The site on this rhodanese domain-containing protein from Actinomycetota poses a problem of grip. Its helices and loops present mostly small side chains, with alanine, glycine and valine lying beside an aspartate and a glutamine. A binder must cover that surface while satisfying the polar groups it buries. The binder here is a nanobody, numbered sequentially rather than by an antibody scheme.

Target sequence: MKKVTTLTVVAISAIAMLTGCSSTNEAIKKVDPVKFSEVIAQPGVIILDVRTPEEFNAGHITNAININLEGSDFSSEVSKLDKNATVAVYCRSGNRSGVATDQMAEIGFTDMYDMQGGIVDWEAAGGPVVK

Starting nanobody: QVQLVESGGGSVQAGGSLRLSCAASGSTFGILSMGWYRQAPGKQRELVAAIYVIKGIKYADFVKGRFTISRDNAKNTVYLQMNSLKPEDTAVYYCKAVGARYLAPPDDYDYWGQGTQVTVSS

Folding the sequences together gives this model.
């Protein structure tokens, strides 16, 4: 009975691993520009633009920080951010931010929003940009 | 694909009012903005008013408070209430919708109605 109880605890740990996989699926929420605008209005949200510096300087979302996904130092630069913070991530059209959020989830970020359609759809939806 | 059906155009005397409607149908889930453009003979098509899903209404300067754009989200319908109409408002009025790129082919997400004639006589 006591040894079977130990095996039951291991089975509970296996269930926790399955729950962990479900929690991994929840680390990244893919959202439209409307939901993205609601998320970034909350205090403490990090707004991350993963485009090139040239793209960023041509126009970006207010208070966004720029860490270039295609830069050789992307992983080290994003690791400086608070991994417990909510991070709202975007690029031009959504492709790079999908890659970025996948890598950030592996690093340990647990609460991320990835804007579908990127800044192109953000602007088409009336979202403001600054230079 | 999005189809736009305009209605409410017609003829009116100066100082009168018209209300344009534009109903969007089809794949309307991803519409990011809707608005009105107009084209008078010999002129380029110009913005009149637009309403965006995040925030904001934009009016052309010539509107000067005479027109009001509104949206019924449940019907995907945009209205343009046009008051104090002037002869220079005579034009074909076109509804425009802009769809999300991630839901449509990347090279064409602007949708236009067929246009409705507005004629304002002295």
């Amino acid at each position: 009975m006591k040894k079977v109880t130990t095996l039951t605890v291991v089975a509970i740990s296996a269930i926790a691993m399955l729950t962990g996989c479900s929690s991994t699926n929840e680390a990244i929420k893919k959202v439209d520009p409307v939901k993205f605008s609601e998320v970034i209005a909350q205090p403490g949200v990090i707004i991350l633009d993963v485009r090139t510096p040239e793209e960023f300087n041509a126009g970006h979302i207010t208070n966004a920080i720029n860490i270039n996904l295609e830069g050789s130092d992307f992983s080290s630069e994003v690791s400086k951010l608070d991994k417990n913070a909510t991070v709202a991530v975007y690029c031009r059209s959504g492709n790079r931010s999908g890659v970025a959020t996948d890598q950030m989830a592996e690093i340990g970020f647990t609460d991320m929003y990835d804007m579908q359609g990127g800044i192109v759809d953000w602007e088409a939806a009336g979202g403001p940009v600054v230079k | 694909q999005v189809q736009l059906v305009e209605s409410g155009g017609g003829s009116v005397q100066a100082g009168g009012s018209l209300r344009l409607s534009c109903a969007a149908s089809g794949s309307t889930f991803g519409i990011l903005s809707m608005g009105w453009y107009r084209q008078a003979p010999g002129k380029q098509r110009e913005l009149v008013a637009a309403i965006y899903v995040i925030k904001g209404i934009k009016y052309a300067d010539f509107v000067k408070g005479r027109f009001t754009i509104s949206r019924d989200n449940a019907k995907n319908t945009v209205y343009l209430q046009m008051n104090s109409l002037k002869p220079e408002d005579t034009a074909v009025y076109y509804c425009k919708a802009v769809g999300a790129r991630y839901l449509a082919p990347p090279d064409d997400y602007d949708y236009w109605g067929q246009g409705t004639q507005v004629t304002v006589s002295s």

All structures and binding changes come from a model's prediction of each interface, and none is measured. Mutations are always in the nanobody, and each mutant is compared with the baseline, the best design up to that point.

## Mutant 1: positions 32, 54, 101 and 102

Leu32 goes to Ile, Ile54 to Thr, Arg101 to Tyr and Tyr102 to Gln. In CDR1, Leu32 rests on the target's Asp121, Ala124 and Ala125. In CDR2, Ile54 touches target Pro33, Val34, Ser37, Trp122, Ala125 and Gly127, with a main-chain hydrogen bond to Ala125. In CDR3, Arg101 meets target Val120 and Asp121, and Tyr102 lies on Gln116 and Gly117.

Upon these mutations, the complex is predicted to form far less readily. No reliable pose emerges, and with all three loops altered, no single mutation can be blamed.

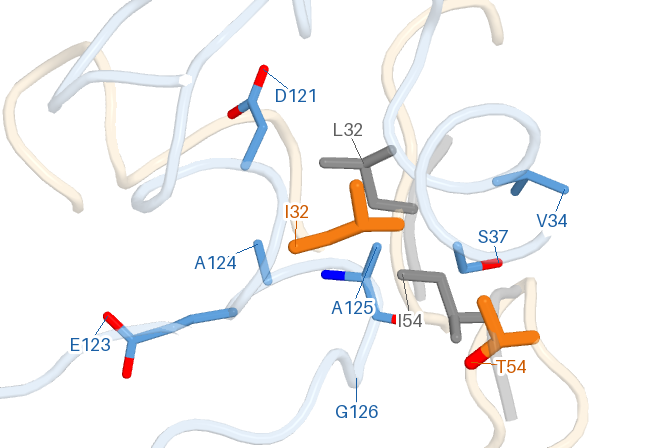
Ile54 to Thr and Leu32 to Ile, laid onto the baseline's pose near target Val34, Asp121 and Ala125, with old side chains gray, new ones orange and the target blue. Throughout, dashed lines are the polar contacts of just the one model drawn; the text counts only contacts that most of the models share.

## Mutant 2: position 54

Ile54 to Thr now comes alone, at the residue that spans the target's Pro33 and Trp122 regions. This mutant is predicted to bind worse and is dropped.

Thr54 touches only target Ala125 and hydrogen bonds to its backbone, while the nanobody's Tyr52 picks up target Ala124. Threonine branches like isoleucine but is shorter and more polar, so it probably cannot fill this largely nonpolar patch.

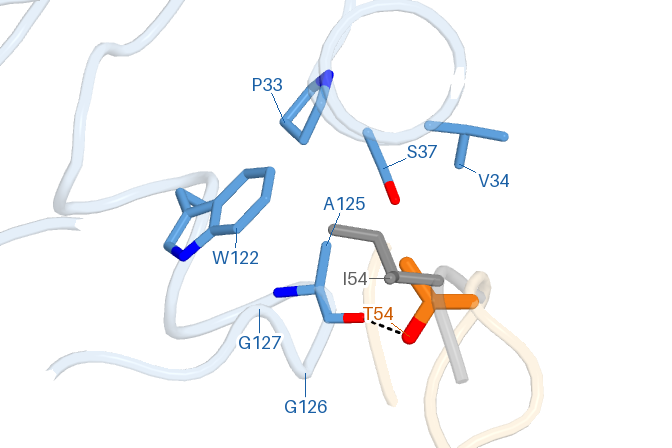
Ile54 to Thr beside target Pro33, Val34, Trp122 and Ala125.

## Mutant 3: position 55

Lys55 to Leu changes a CDR2 residue that only grazes the target's Gly126. In predicted binding, the advantage goes to the mutant, which becomes the baseline.

Leu55 settles against Gly126. Glycine leaves its backbone exposed, and a compact hydrocarbon plausibly covers it better than a flexible, charged lysine.

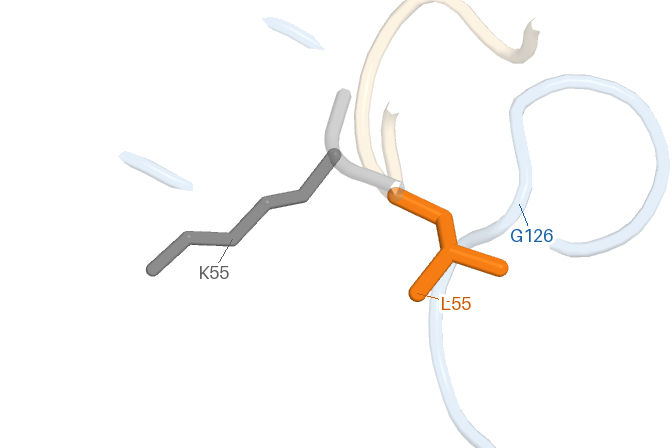
Lys55 to Leu beside target Gly126.

## Mutant 4: position 52

Tyr52 to Val removes a CDR2 ring that lies on target Ala125 and Gly126. The model suggests that this leaves affinity far lower than before.

Val52 still touches both residues, but the nanobody's Ser33 loses its hydrogen bond to the backbone of target Ala124. The ring may support the neighbouring loop as well as covering the target.

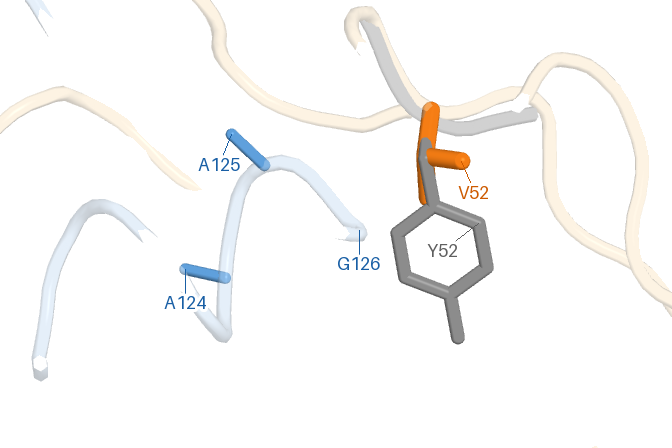
Tyr52 to Val near target Ala124, Ala125 and Gly126.

## Mutant 5: positions 33, 98 and 100

Ser33 goes to Asn, Val98 to Ile and Ala100 to Ser. Ser33 hydrogen bonds to the backbone of target Ala124, while in CDR3, Val98 brushes Ala124 and Ala100 brushes Asp121.

For this set, predicted binding is much lower, and the complex has no dependable pose. Asparagine may be too long for serine's hydrogen bond, though this mutant cannot separate the three effects.

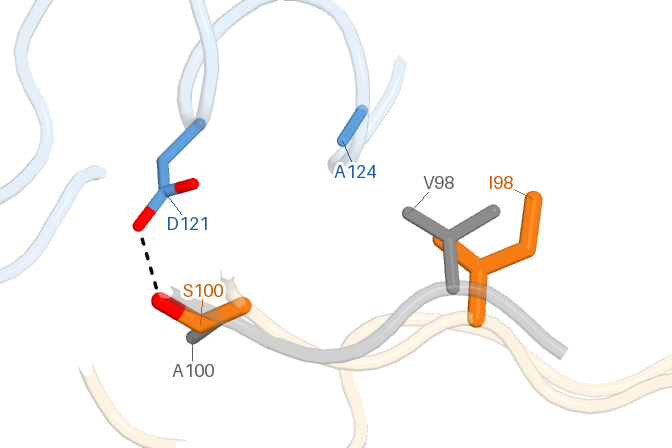
Ala100 to Ser and Val98 to Ile near target Asp121 and Ala124.

## Mutant 6: position 54

Ile54 to Asn places an amide where isoleucine nestles among target Pro33, Val34, Trp122 and Ala125. Predicted affinity relative to the baseline falls steeply.

The model cannot place the nanobody with confidence. As with threonine, the likely cost is lost nonpolar contact, perhaps compounded by an amide without hydrogen-bond partners.

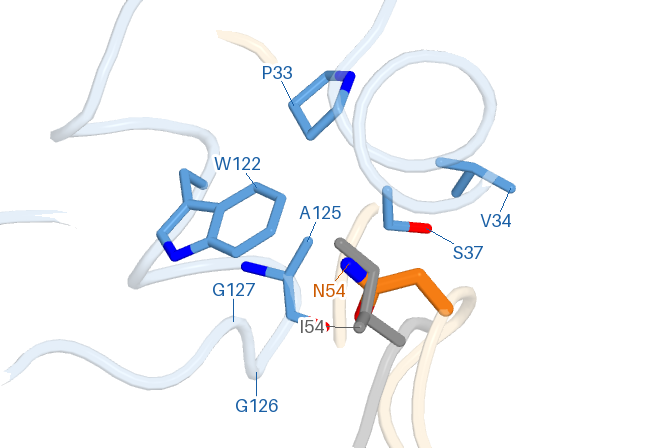
Ile54 to Asn among target Pro33, Val34, Trp122 and Ala125.

## Mutant 7: positions 53, 101 and 102

Val53 goes to Leu, Arg101 to Lys and Tyr102 to Thr. Val53 touches target Val34 and Ala125, bonding to the latter backbone to backbone. Arg101 contacts target Ser93, Val120 and Asp121, close to the like charge of Arg92. Tyr102 covers target Asp32, Gln116 and Gly117.

With these mutations, the modelled complex forms less readily. Leu53 stops packing on Ala125, Lys101 retains only Asp121, and Thr102 makes no lasting contact. The backbone bonds survive, and Leu55 adds one to target Ala125, so the thinner side-chain packing is the likelier cause.

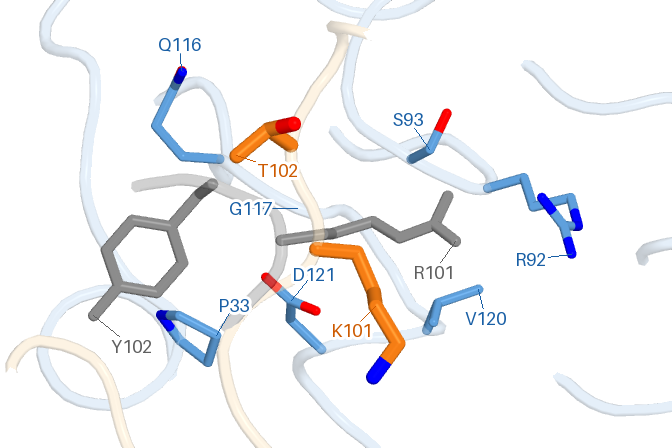
Arg101 to Lys and Tyr102 to Thr near target Arg92, Gln116, Val120 and Asp121.

## Mutant 8: positions 32, 52, 54 and 55

Leu32 goes to Gly, Tyr52 to Ile, Ile54 to Ala and Leu55 to Ile. Together, the old residues enclose the target's Ala124 to Gly127 stretch.

The mutant is expected to bind far worse and is set aside. It has no convincing pose, plausibly because so much side-chain volume disappears from around the target's small residues.

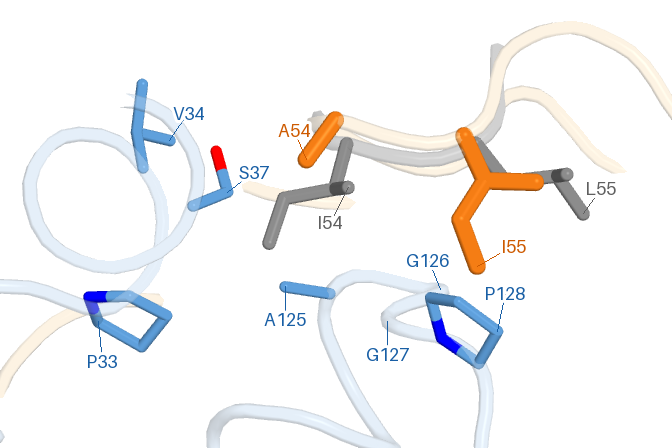
Ile54 to Ala and Leu55 to Ile, laid onto the baseline's pose near target Val34, Ala125 and Gly126.

## Mutant 9: position 100

Ala100 to Ser adds a hydroxyl where alanine just reaches target Asp121. Against the baseline, predicted binding is about a tie, and the mutation is not kept.

Ser100 hydrogen bonds to Asp121. The nanobody's Tyr102 gains a hydrogen bond to target Gln116 but leaves target Asp32. The new bonds may do little more than replace bonds to water.

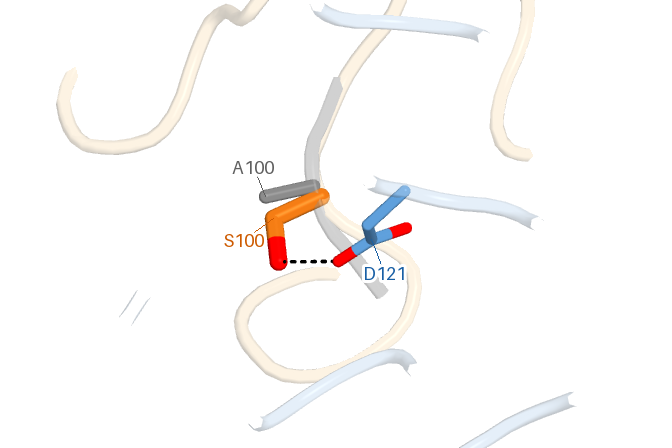
Ala100 to Ser beside target Asp121.

## Mutant 10: positions 53, 100 and 101

Val53 goes to Phe, Ala100 to Asn and Arg101 to Lys. Val53 sits against target Val34 and Ala125, and the other two meet target Asp121.

The model puts affinity far below the baseline's and finds no trustworthy pose. Crowding by the ring at 53 is one possibility, but both CDR3 mutations could contribute.

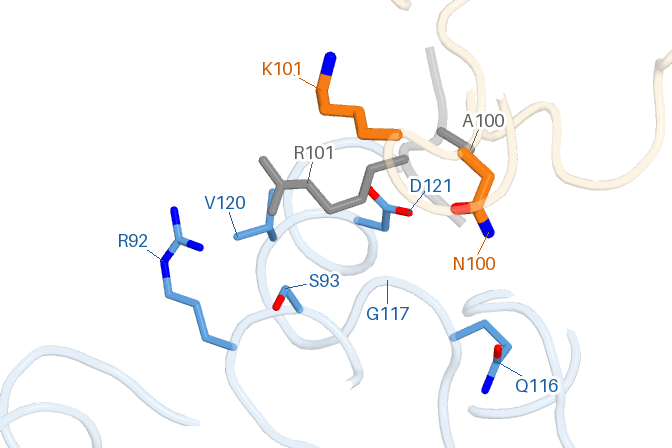
Arg101 to Lys and Ala100 to Asn near target Arg92, Val120 and Asp121.

## Mutant 11: positions 33, 54, 100 and 101

Ser33 goes to Met, Ile54 to Pro, Ala100 to Gly and Arg101 to Ile. Ser33, Ile54 and Arg101 hydrogen bond to target Ala124, Ala125 and Asp121 respectively, and Ala100 skims Asp121.

Computed binding is much lower, with no settled pose. Methionine lacks serine's hydroxyl and proline lacks a backbone NH, so the hydrogen bonds to the target helix may suffer.

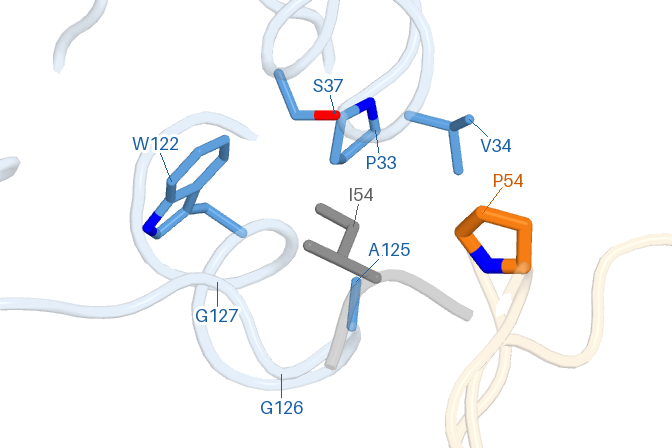
Ile54 to Pro, laid onto the baseline's pose near target Pro33, Trp122 and Ala125.

## Mutant 12: position 53

Val53 to Tyr enlarges the residue lying against target Val34 and Ala125. Predicted affinity falls sharply.

Tyr53 keeps Val34 and the backbone bond to Ala125, and Leu55 gains a backbone bond to that alanine too. Like leucine, however, tyrosine no longer packs on Ala125. This suggests a space that fits valine better than anything larger.

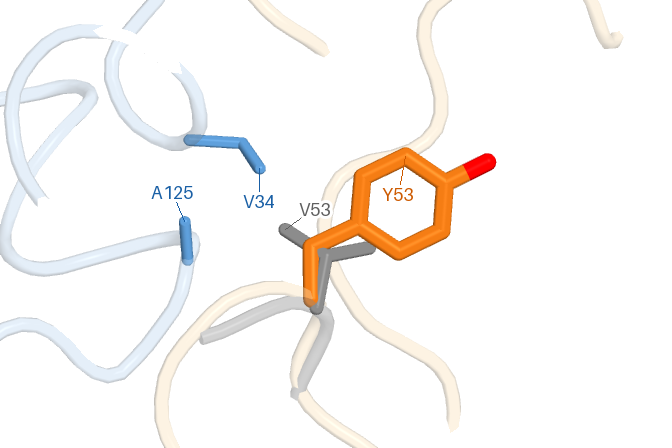
Val53 to Tyr beside target Val34 and Ala125.

## Mutant 13: positions 33, 53 and 55

Ser33 goes to Phe, Val53 to Gly and Leu55 to Phe. Ser33 bonds to the backbone of target Ala124, Val53 touches Val34 and Ala125, and Leu55 covers Gly126.

Upon these mutations, the complex is expected to form much less readily, and its pose is uncertain. A lost hydroxyl, two added rings and a more flexible CDR2 are all possible causes.

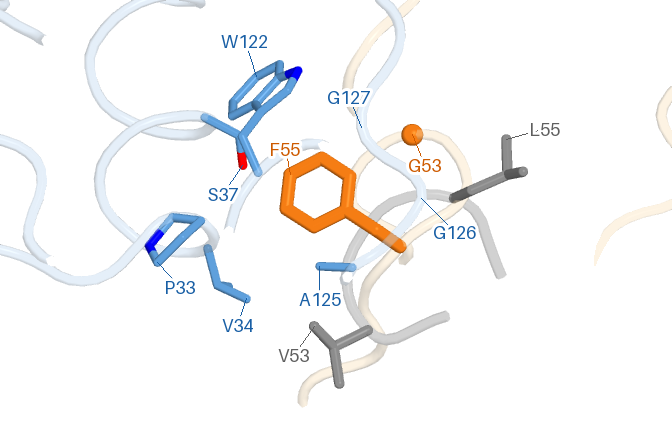
Leu55 to Phe and Val53 to Gly near target Val34, Ala125 and Gly126.

## Mutant 14: positions 33, 54, 55 and 100

Ser33 goes to Ile, Ile54 to Leu, Leu55 back to Lys and Ala100 to Arg. The old residues contact the target's Ala124, the patch around Trp122, Gly126 and, lightly, Asp121, in that order.

This mutant is predicted to bind far worse and is dropped, with no reliable pose. It undoes the earlier gain at 55 and removes the Ser33 hydroxyl, so it says little about leucine at 54.

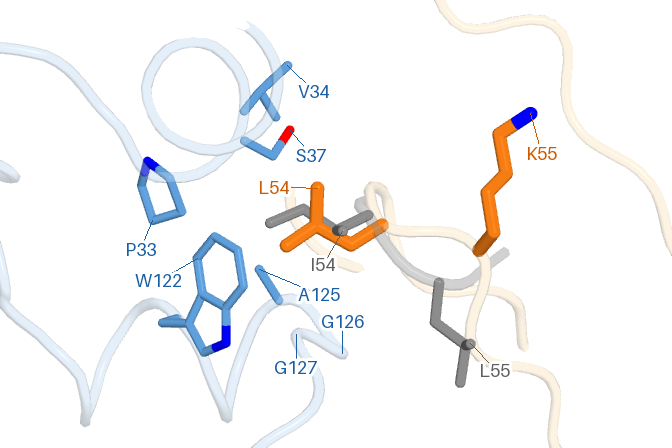
Ile54 to Leu and Leu55 to Lys near target Val34, Trp122 and Gly126.

## Mutant 15: positions 100, 101 and 110

Ala100 goes to Ser, Arg101 to Tyr and Asp110 to Leu, all in CDR3. Ala100 grazes target Asp121, Arg101 contacts Ser93, Val120 and Asp121 near the positive Arg92, and Asp110 has no lasting target contact.

The predicted advantage lies with the mutant, and all three mutations enter the baseline. Ser100 bonds to Asp121, and Tyr102 again trades target Asp32 for a hydrogen bond to Gln116. Tyr101 keeps Ser93, Val120 and its backbone bond to Asp121, while Leu110 stays off the target. Since Ser100 alone is neutral, the gain may involve relief of repulsion from Arg92, an indirect effect of Leu110, or the combination.

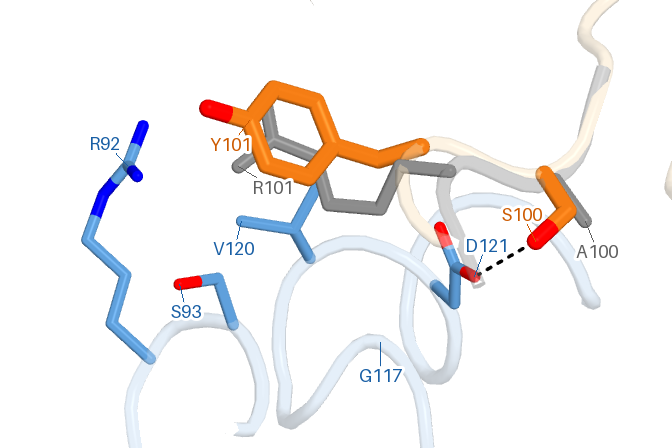
Arg101 to Tyr and Ala100 to Ser near target Arg92, Ser93, Val120 and Asp121.

## Mutant 16: positions 29, 99, 101 and 103

Phe29 goes to Ser, Gly99 to Arg, Tyr101 back to Arg and Leu103 to Gly. Phe29 and Leu103 have no persistent target contact, Gly99 brushes target Asp121, and Tyr101 meets Ser93, Val120 and Asp121.

The model suggests that affinity ends higher than before, and this mutant becomes the baseline. Arg101 holds Val120 and the backbone bond to Asp121, now without a close approach to Arg92. The other new residues make no steady contact. Val98 loses packing on target Ala124, and Tyr102 loses target Gly117 and a backbone bond to Asp121. These contacts do not explain the gain, which may come from loop shape. Evidently tyrosine is not required at 101.

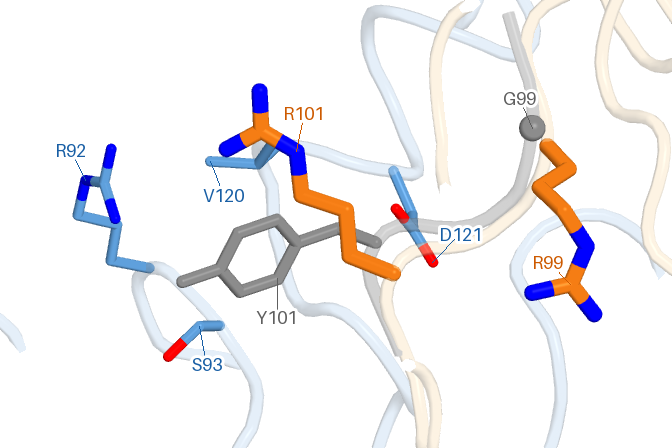
Tyr101 to Arg and Gly99 to Arg near target Arg92, Val120 and Asp121.

## Mutant 17: position 98

Val98 to Ile lengthens a side chain that only skims target Ala124. Predicted binding is about steady, and valine stays.

Ile98 touches Ala124 just as lightly. Since this mutation and Ala100 to Ser are each tolerated alone, albeit on different baselines, suspicion for mutant 5 falls on Ser33 to Asn.

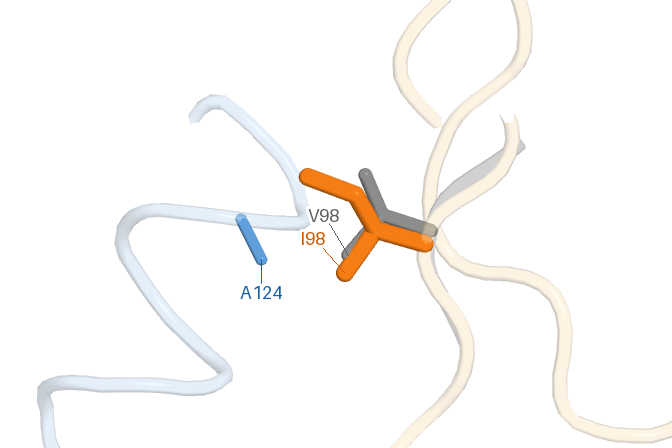
Val98 to Ile beside target Ala124.

## Mutant 18: positions 32, 52 and 55

Leu32 goes to Val, Tyr52 to Leu and Leu55 to Phe. Leu32 lies on target Asp121, Ala124 and Ala125, Tyr52 on Ala125 and Gly126, and Leu55 on Gly126.

Predicted affinity falls a long way, and no credible pose remains. This fits the earlier cost of removing the Tyr52 ring, although the other mutations may share the blame.

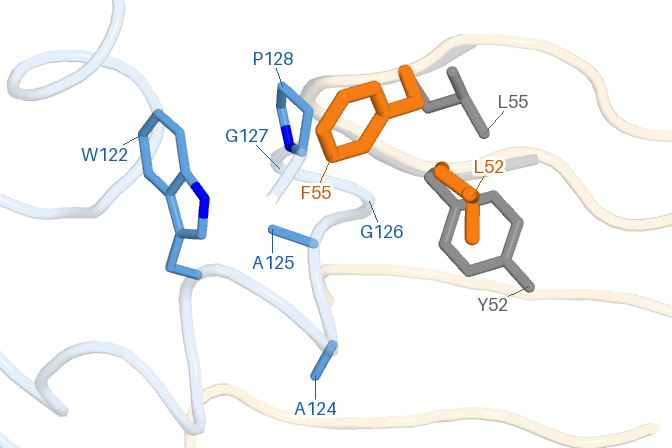
Leu55 to Phe and Tyr52 to Leu, laid onto the baseline's pose near target Ala124, Ala125 and Gly126.

## What the target asks of a binder

The best design is mutant 16, with a confidently modelled interface and predicted binding far better than the start's. It carries Phe29 to Ser, Lys55 to Leu, Gly99 to Arg, Ala100 to Ser, Leu103 to Gly and Asp110 to Leu.

Final nanobody: QVQLVESGGGSVQAGGSLRLSCAASGSTSGILSMGWYRQAPGKQRELVAAIYVILGIKYADFVKGRFTISRDNAKNTVYLQMNSLKPEDTAVYYCKAVRSRYGAPPDDYLYWGQGTQVTVSS

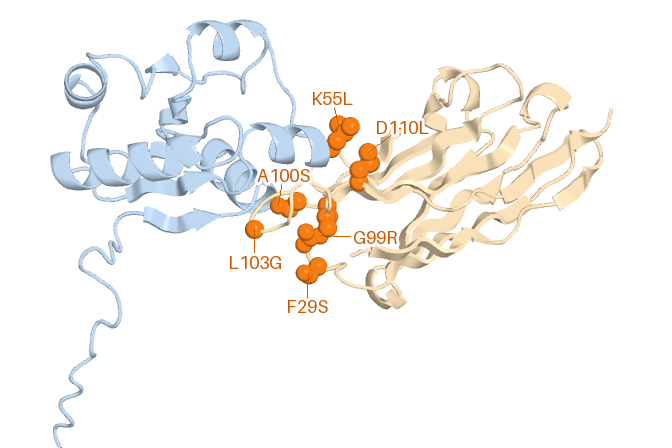
The final complex, with the target pale blue, the nanobody pale orange and side chains that differ from the start as orange spheres.

The predictions favor a closely fitted, largely nonpolar CDR2 around the target's Ala125 and Gly126. That means tyrosine at 52, compact valine at 53, leucine rather than lysine at 55, and isoleucine at 54 reaching toward target Pro33, Val34 and Trp122 while its backbone bonds to Ala125. In CDR1, they support keeping Leu32 on the helix and the small hydroxyl of Ser33 at the backbone of target Ala124, though neither is mutated alone.

CDR3 appears more forgiving. Arginine or tyrosine at 101 can cover target Val120 and bond through the backbone to Asp121, while Ser100 and Tyr102 offer hydrogen bonds to target Asp121 and Gln116. The predictions argue against polar replacements at 54, bulk at 53 and loss of the ring at 52, and an added hydrogen bond alone is no assurance of stronger modelled binding.